Biochemist: The target is a DUF6915 domain-containing protein from Bacteroidota.

Target sequence: MSAPHIHAISSAKKYGGVMDDYMEIHAKMDCSKGYFPDNRHRVLTHTMFWIQEVMLPIFGHVMTNSDGKIVSVKDICEQHILEDYRQKFIPTPQDFIQEMEFKDWMQNGRSVPESCKKLYKAKRDFSQSNID

Starting nanobody, numbered sequentially: EVQLLESGGGLVQPGGSLRLSCAASGRTSDFNHMAWFRQAPGKERELVSEIKDNGKTAYADSVKGRFTISRDNSKNTLYLQMNSLKPEDTAVYYCNAYRFEDFFSSEYWGQGTLVTVSS

Co-folded model of the target and the binder:
């Protein structure tokens, strides 16, 4: 079973309705899966930034489950994150960033990441042939 | 700049009705969701009703059957029709909306309009 459906079962137990009521919300909370080799994909989706700036605008402040009850979208999303961290915390963006080494390319492109050097070189060569 | 401006609050007797309006300076069709919140003295702000982009509505249990949310995109206005008002409906009512921007979303709040229900 995928991780979103596990959270959807938990939401149905906590808020009522059925698992399918919550699947879309939990799928979006986990949509970053596959961009990383491990659970560090959660840097993209598992802080209050994602909830406030993405989830609430898309889903609204509340949803109505199949029992006719209104449920807070923010609460569903926070519980998703708490479940992924053993009910202990919701990380902040700063929690992730402080574990990341700052590099010159992050400062407005003062350098080029190694993964981009081939592409960056190819663009310059291509531009040289195409610029009037 | 987007601004939300509420109007229509006032003093009303129990059992009475009021209609709140929230005029948006931008087109309401540019918002994903719009909502009414309220805050009574000494209490936390609570959702009253929300209307989604697709027209679906949601109501707090305390107002179901008495309040009706609607919006008129041609007038860029969100409405709350409040019927059968009770003293416990006394609060400052706030208009709320999310607007989807190019690279982010923005949440907007009005300044509030006071509704007082007293005998």

Structural biologist: All structures and binding effects here are model predictions, so experiments might show something different.

Biochemist: Is N32D/Y98W/S105K predicted to sacrifice binding strength?

Structural biologist: Yes, a great deal. In the starting binder, Asn32 and Ser105 hydrogen-bond to the target's helix backbone at Pro57 and Glu53, respectively. Binder Tyr98 bonds to target Gln52 and rests against Leu56, Pro57 and His61. The mutant has no reliable pose, and no substitution can be singled out.

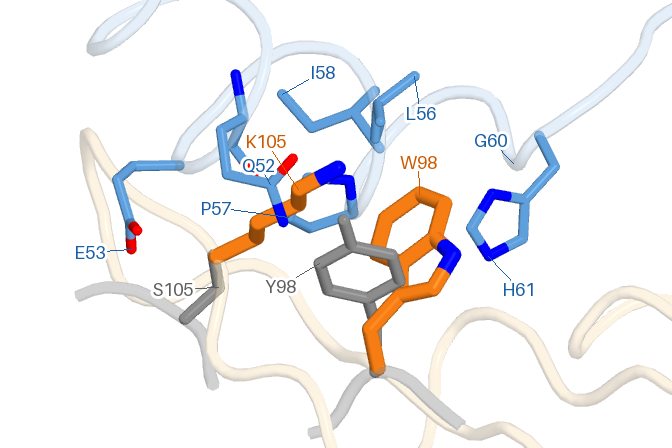
Y98W/S105K overlaid on the earlier pose near target Gln52, Glu53 and Pro57, with old side chains gray, new ones orange and target residues blue. Only one of the repeated predictions is pictured each time, with dashes for its possible hydrogen bonds; a bond that most other predictions lack is treated as absent in the text.

Biochemist: True or false: with H33V/K52Y/Y98T, predicted binding falls below the running best, still the starting design.

Structural biologist: True, far below. Binder His33 hydrogen-bonds to the target backbone at Pro57, Ile58 and Gly60, and binder Lys52 does so at Phe59 and Val62. Valine's side chain cannot form such bonds and tyrosine lacks lysine's charge, which may matter alongside the loss of Tyr98.

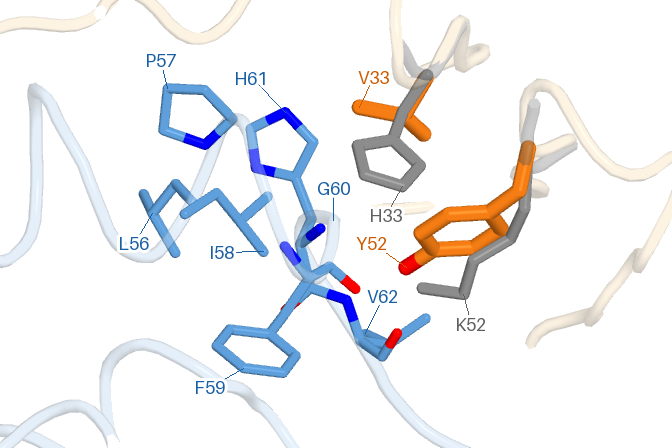
H33V/K52Y overlaid on the earlier pose beside target Pro57 through Val62.

Biochemist: What is the expected binding outcome of F100W?

Structural biologist: Probably unchanged binding. Phe100, in the binder's CDR3, makes no lasting contact. The larger tryptophan reaches target Pro57, but that apparently adds little, so the starting design stays.

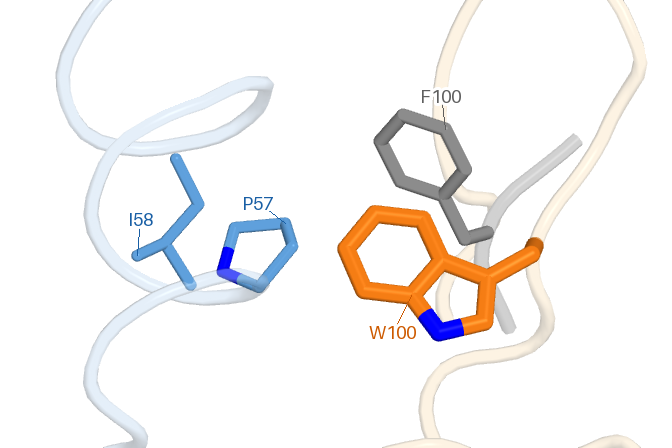
F100W beside target Pro57 and Ile58.

Biochemist: Classify the predicted effect of N32V/H33E/Y98Q on binding: increased, decreased or unchanged.

Structural biologist: Greatly decreased. The binder gives up the Asn32 and His33 side chains that bond to the target backbone around Pro57, plus Tyr98's ring. Glutamate is a poor partner for backbone carbonyls, though its share of the damage is unknown.

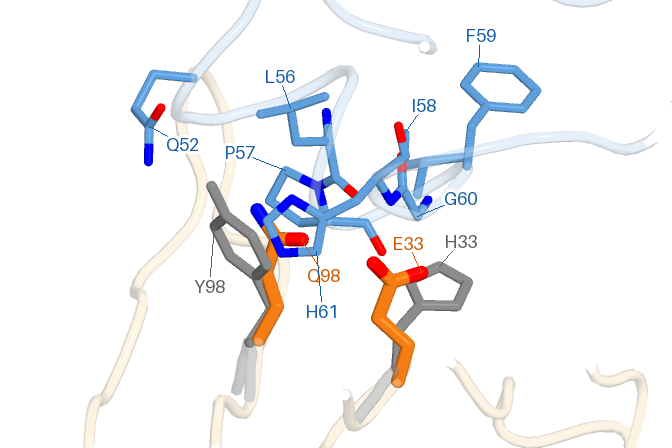
H33E/Y98Q overlaid on the earlier pose near target Gln52, Pro57 and Gly60.

Biochemist: After Y98L, does the modelled binder attach better than before?

Structural biologist: No, much less well, with no dependable pose. Leucine lacks the hydroxyl that bonds to target Gln52 and the ring lying against Leu56, Pro57 and His61. In this background, the binder seems to need one or both.

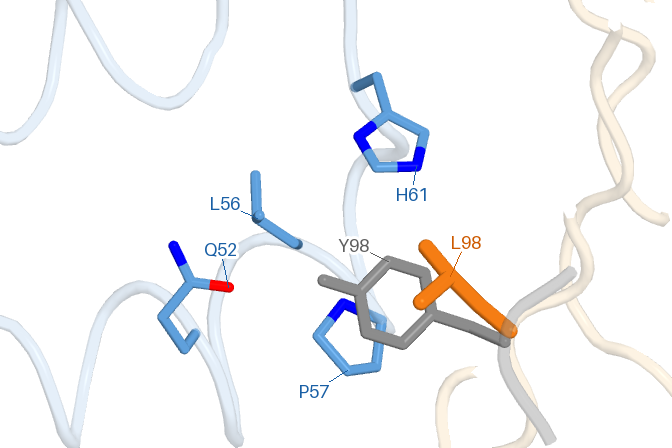
Y98L near target Gln52, Leu56, Pro57 and His61.

Biochemist: Does N32R/Y98L/F100W sacrifice predicted strength?

Structural biologist: No, it improves greatly, and this becomes the running best. Binder Arg32 keeps the backbone bond to target Pro57. Leu98 gives up the Gln52 bond and nestles against target Leu56, Gly60 and His61, while Trp100 covers the helix's hydrophobic Val54 and Ile58. Binder Ser105 lets go, Ser106 bonds to target Gln52 and Glu53, and Asn96 packs against target His61.

Alone, Y98L is harmful and F100W neutral in the predictions, so I infer that the combination lets CDR3 settle differently. N32R is never tried by itself.

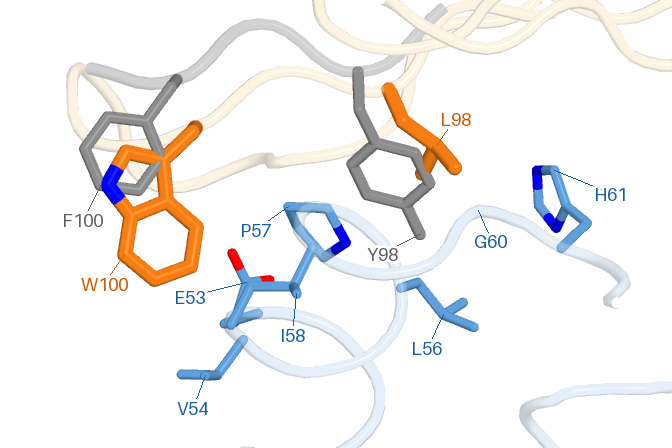
Y98L/F100W beside target Val54, Leu56, Ile58 and His61.

Biochemist: True or false: with R32F/E50K/W100I, the binder is expected to bind less well than the running best.

Structural biologist: True, far less well. Binder Glu50, in CDR2, lies along the target's Gly60 to Val62 and bonds to the backbone of His61 and Val62. Lysine reverses its charge, phenylalanine removes Arg32's hydrogen-bond donors, and isoleucine offers less surface than Trp100. Any could contribute.

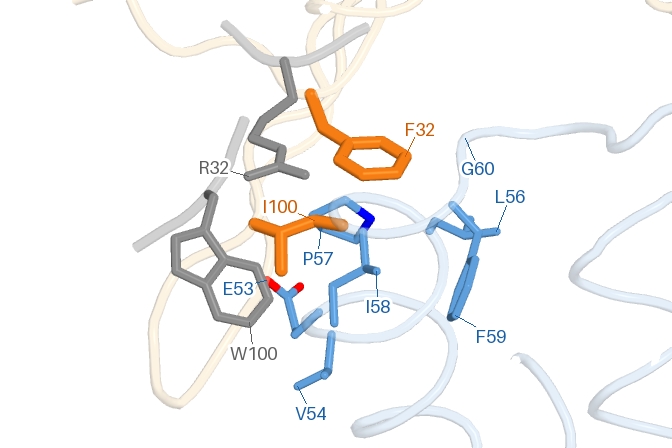
R32F/W100I overlaid on the earlier pose near target Val54, Pro57 and Ile58.

Biochemist: What outcome is expected from E50H?

Structural biologist: Probably much weaker binding, and the pose becomes uncertain. A carboxylate is well suited to accepting hydrogen bonds from backbone amides at target His61 and Val62. Histidine presumably cannot match its charge or geometry.

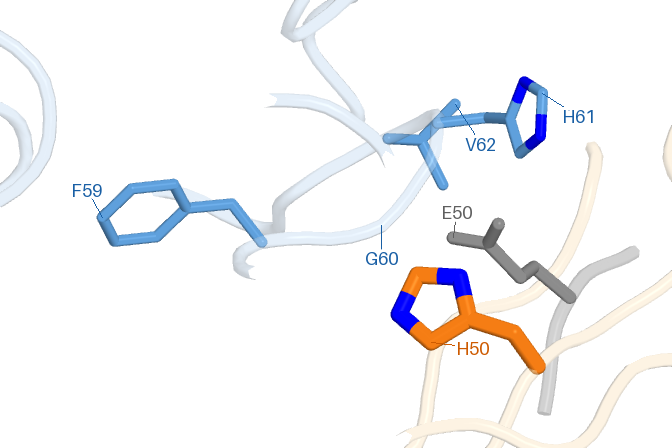
E50H beside target Gly60, His61 and Val62.

Biochemist: Is predicted binding increased, decreased or unchanged by R32H/H33I/L98F?

Structural biologist: Sharply decreased. Both CDR1 residues that bond to the target backbone around Pro57 are replaced, and a bulkier ring takes Leu98's place against target Leu56 and His61. Lost bonds or crowding are plausible, but no trustworthy pose distinguishes them.

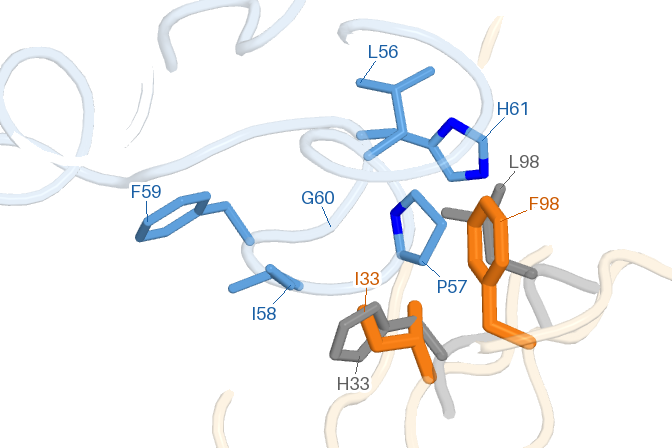
H33I/L98F near target Leu56, Pro57, Gly60 and His61.

Biochemist: With E101R, is the binder predicted to attach better?

Structural biologist: Yes, it attaches better, and this is the new running best. Binder Glu101 has no stable contact, whereas arginine lies against target Glu53 and forms a salt bridge with it. Complementing that acidic helix residue probably explains the gain. Binder Arg32 also now packs against target Pro57, while Ser106 loses its backbone-mediated bonds to target Gln52 and Glu53 and its packing on Glu53.

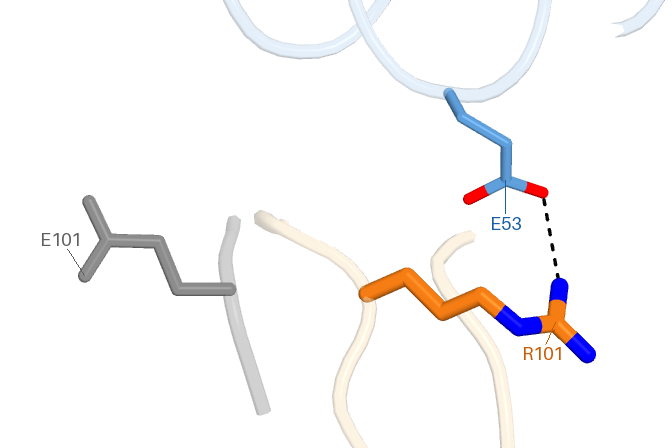
E101R beside target Glu53, with the old binder overlaid on the new pose.

Biochemist: Does L98T sacrifice binding strength in the model?

Structural biologist: Yes, severely. Binder Leu98 sits against target Leu56, Gly60 and His61. Threonine is shorter and more polar, and probably fills that space poorly.

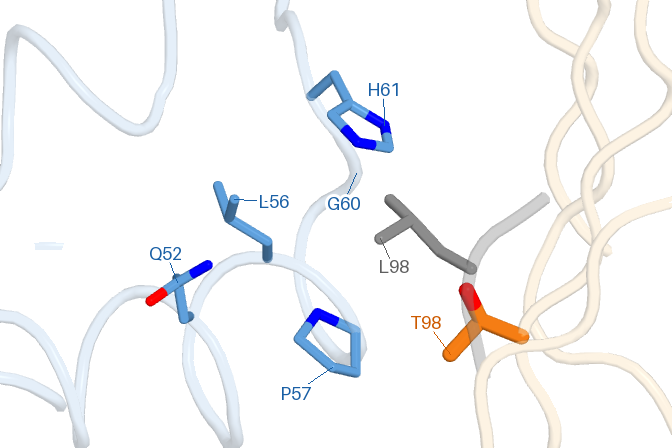
L98T near target Leu56, Gly60 and His61.

Biochemist: True or false: L98S leaves predicted binding weaker than the running best.

Structural biologist: True, much weaker. Serine offers even less nonpolar surface to target Leu56, and no credible pose emerges. Like threonine, it suggests that a small hydroxyl side chain cannot replace leucine's packing.

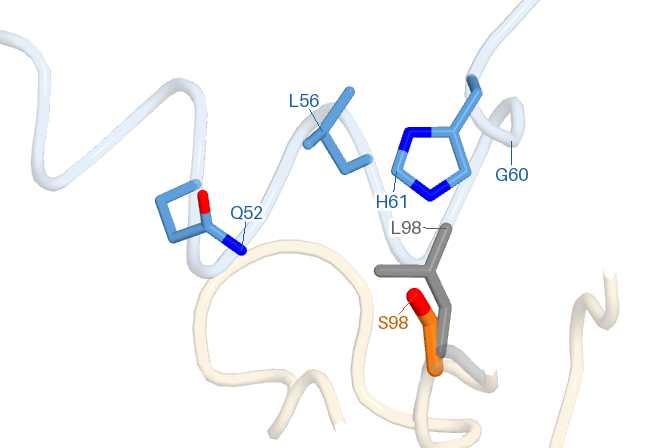
L98S overlaid on the earlier pose near target Leu56, Gly60 and His61.

Biochemist: What should we expect from R32N/H33F/R101E?

Structural biologist: Probably greatly diminished binding. Two binder positions revert to their starting residues, removing Arg32's packing on target Pro57 and the salt bridge to target Glu53. Phenylalanine keeps a ring at binder position 33, but without histidine's hydrogen-bonding nitrogens. Only the reversal at 101 is separately predicted to cost something.

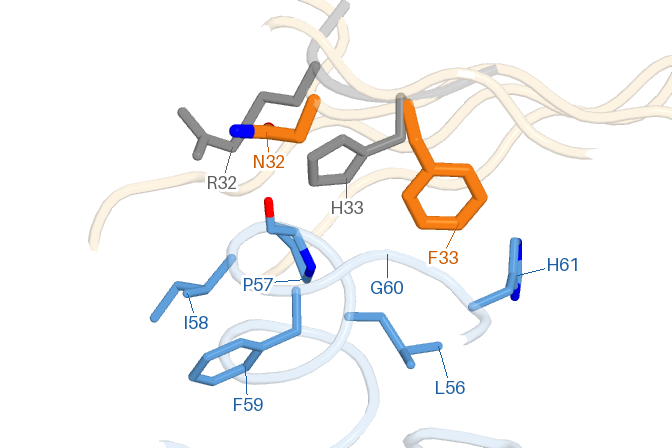
R32N/H33F overlaid on the earlier pose near target Pro57, Ile58 and Gly60.

Biochemist: How would you classify the predicted effect of A35H/N96T/E107L on binding?

Structural biologist: Strongly decreased. All three binder positions border target His61: Ala35 grazes it, Asn96 bonds to and packs against it, and Glu107 bonds to both it and target Gln52. Together, the substitutions may crowd the histidine and strip away its polar partners.

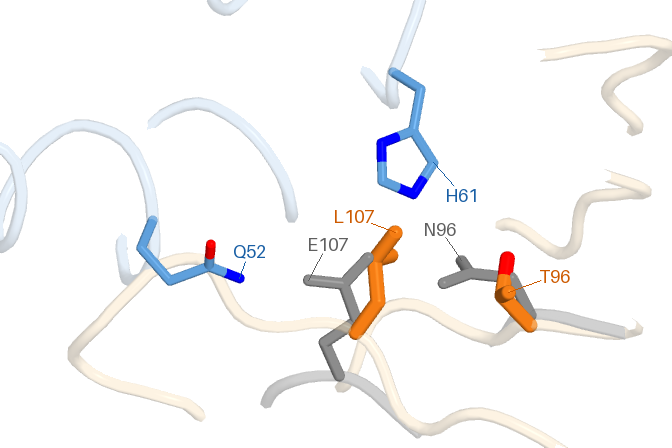
N96T/E107L overlaid on the earlier pose near target Gln52 and His61.

Biochemist: After K52T, is attachment expected to be better than before?

Structural biologist: No, far worse. Binder Lys52 extends its amino group to the target backbone at Phe59 and Val62. Threonine is uncharged and probably too short to bridge those sites.

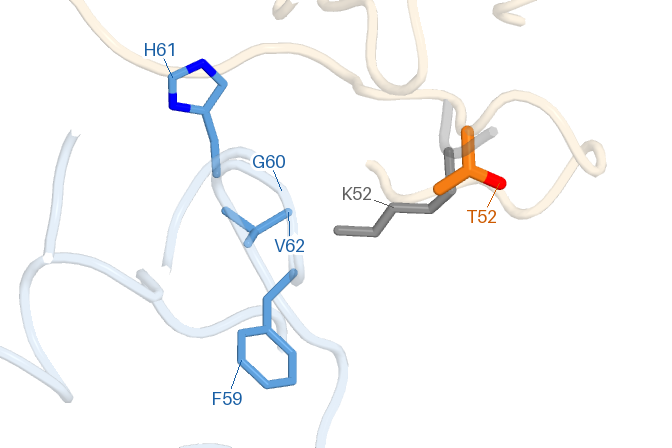
K52T overlaid on the earlier pose beside target Phe59 through Val62.

Biochemist: Is E50P/Y59F/E107R expected to sacrifice strength?

Structural biologist: Yes, heavily. Proline removes binder Glu50's backbone-binding carboxylate, and arginine reverses the charge facing target Gln52 and His61. Binder Tyr59 only brushes target Ile70, making its hydroxyl a less likely cause, though the effects cannot be separated.

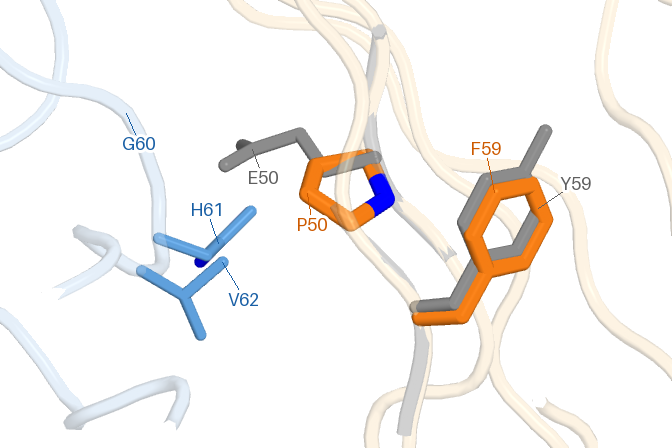
E50P/Y59F overlaid on the earlier pose near target Gly60, His61 and Val62.

Biochemist: True or false: with K52N/L98I/S106N, the modelled binder falls short of the running best.

Structural biologist: True, by a wide margin. Asparagine lacks binder Lys52's reach to the target backbone, isoleucine moves Leu98's branch point, and Ser106's bond to target Glu53 may be disturbed. With no convincing pose, I cannot say whether isoleucine alone would be tolerated.

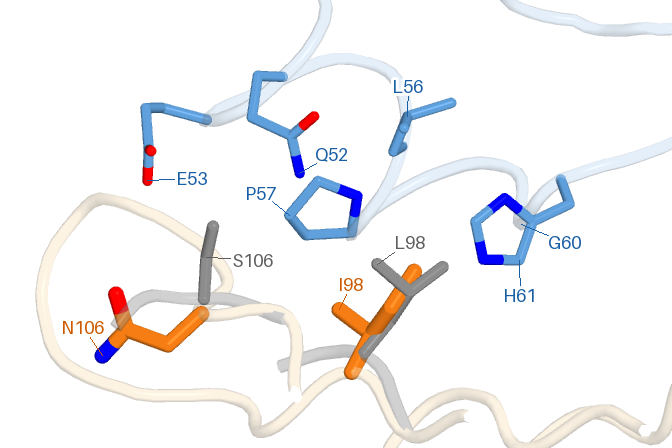
L98I/S106N overlaid on the earlier pose near target Glu53, Leu56 and His61.

Biochemist: What is the expected outcome of H33I/L98H/W100H?

Structural biologist: Probably much poorer binding. Isoleucine cannot make binder His33's side-chain hydrogen bonds. The new histidines put polar rings where Leu98 meets target Leu56 and where Trp100 covers target Val54, Pro57 and Ile58, plausibly weakening the hydrophobic contact too.

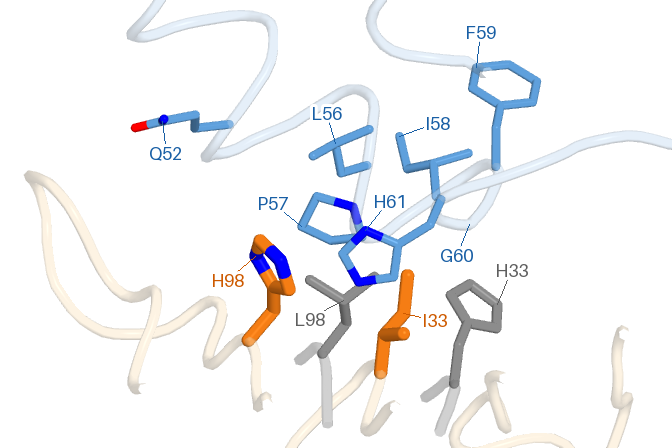
H33I/L98H near target Leu56, Pro57, Gly60 and His61.

Biochemist: Which design is best overall?

Structural biologist: The one carrying N32R/Y98L/F100W/E101R. It is predicted to bind far better than the start, with moderate confidence in its interface.

Final sequence: EVQLLESGGGLVQPGGSLRLSCAASGRTSDFRHMAWFRQAPGKERELVSEIKDNGKTAYADSVKGRFTISRDNSKNTLYLQMNSLKPEDTAVYYCNALRWRDFFSSEYWGQGTLVTVSS

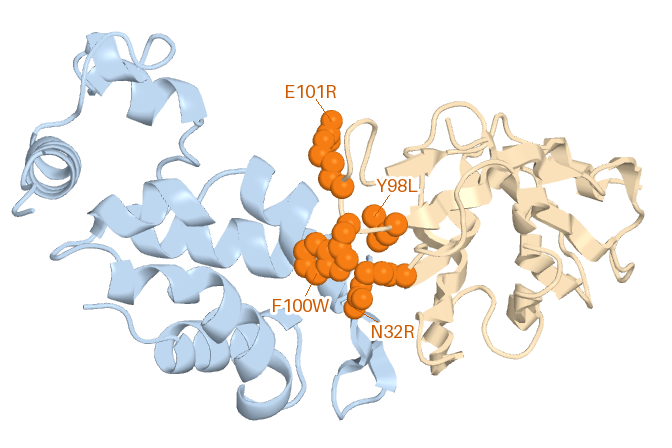
The final complex, target pale blue and binder pale orange, with side chains that differ from the start as orange spheres.

Biochemist: What does this target want from a binder?

Structural biologist: The predictions favor polar partners for its exposed backbone from Pro57 to Val62. Binder Glu50, an acceptor, and Lys52, a long donor, have support from single substitutions. Arg32 and His33 bond to the same stretch, though they change only alongside other residues.

Along the target helix, they favor hydrophobic packing, with binder Leu98 against target Leu56 and Trp100 over Val54, Pro57 and Ile58, plus a positive Arg101 opposite target Glu53. Leu98 and Trp100 pay off only in the combination that includes Arg32. The favored design also surrounds target His61 with polar Asn96 and Glu107 and with packing from framework Phe37 and Leu47.

The predictions argue against small polar residues at binder position 98, histidine at 50, shortening Lys52 and an acidic residue at 101. Every mutant replacing His33 also fares badly, so it is safer kept.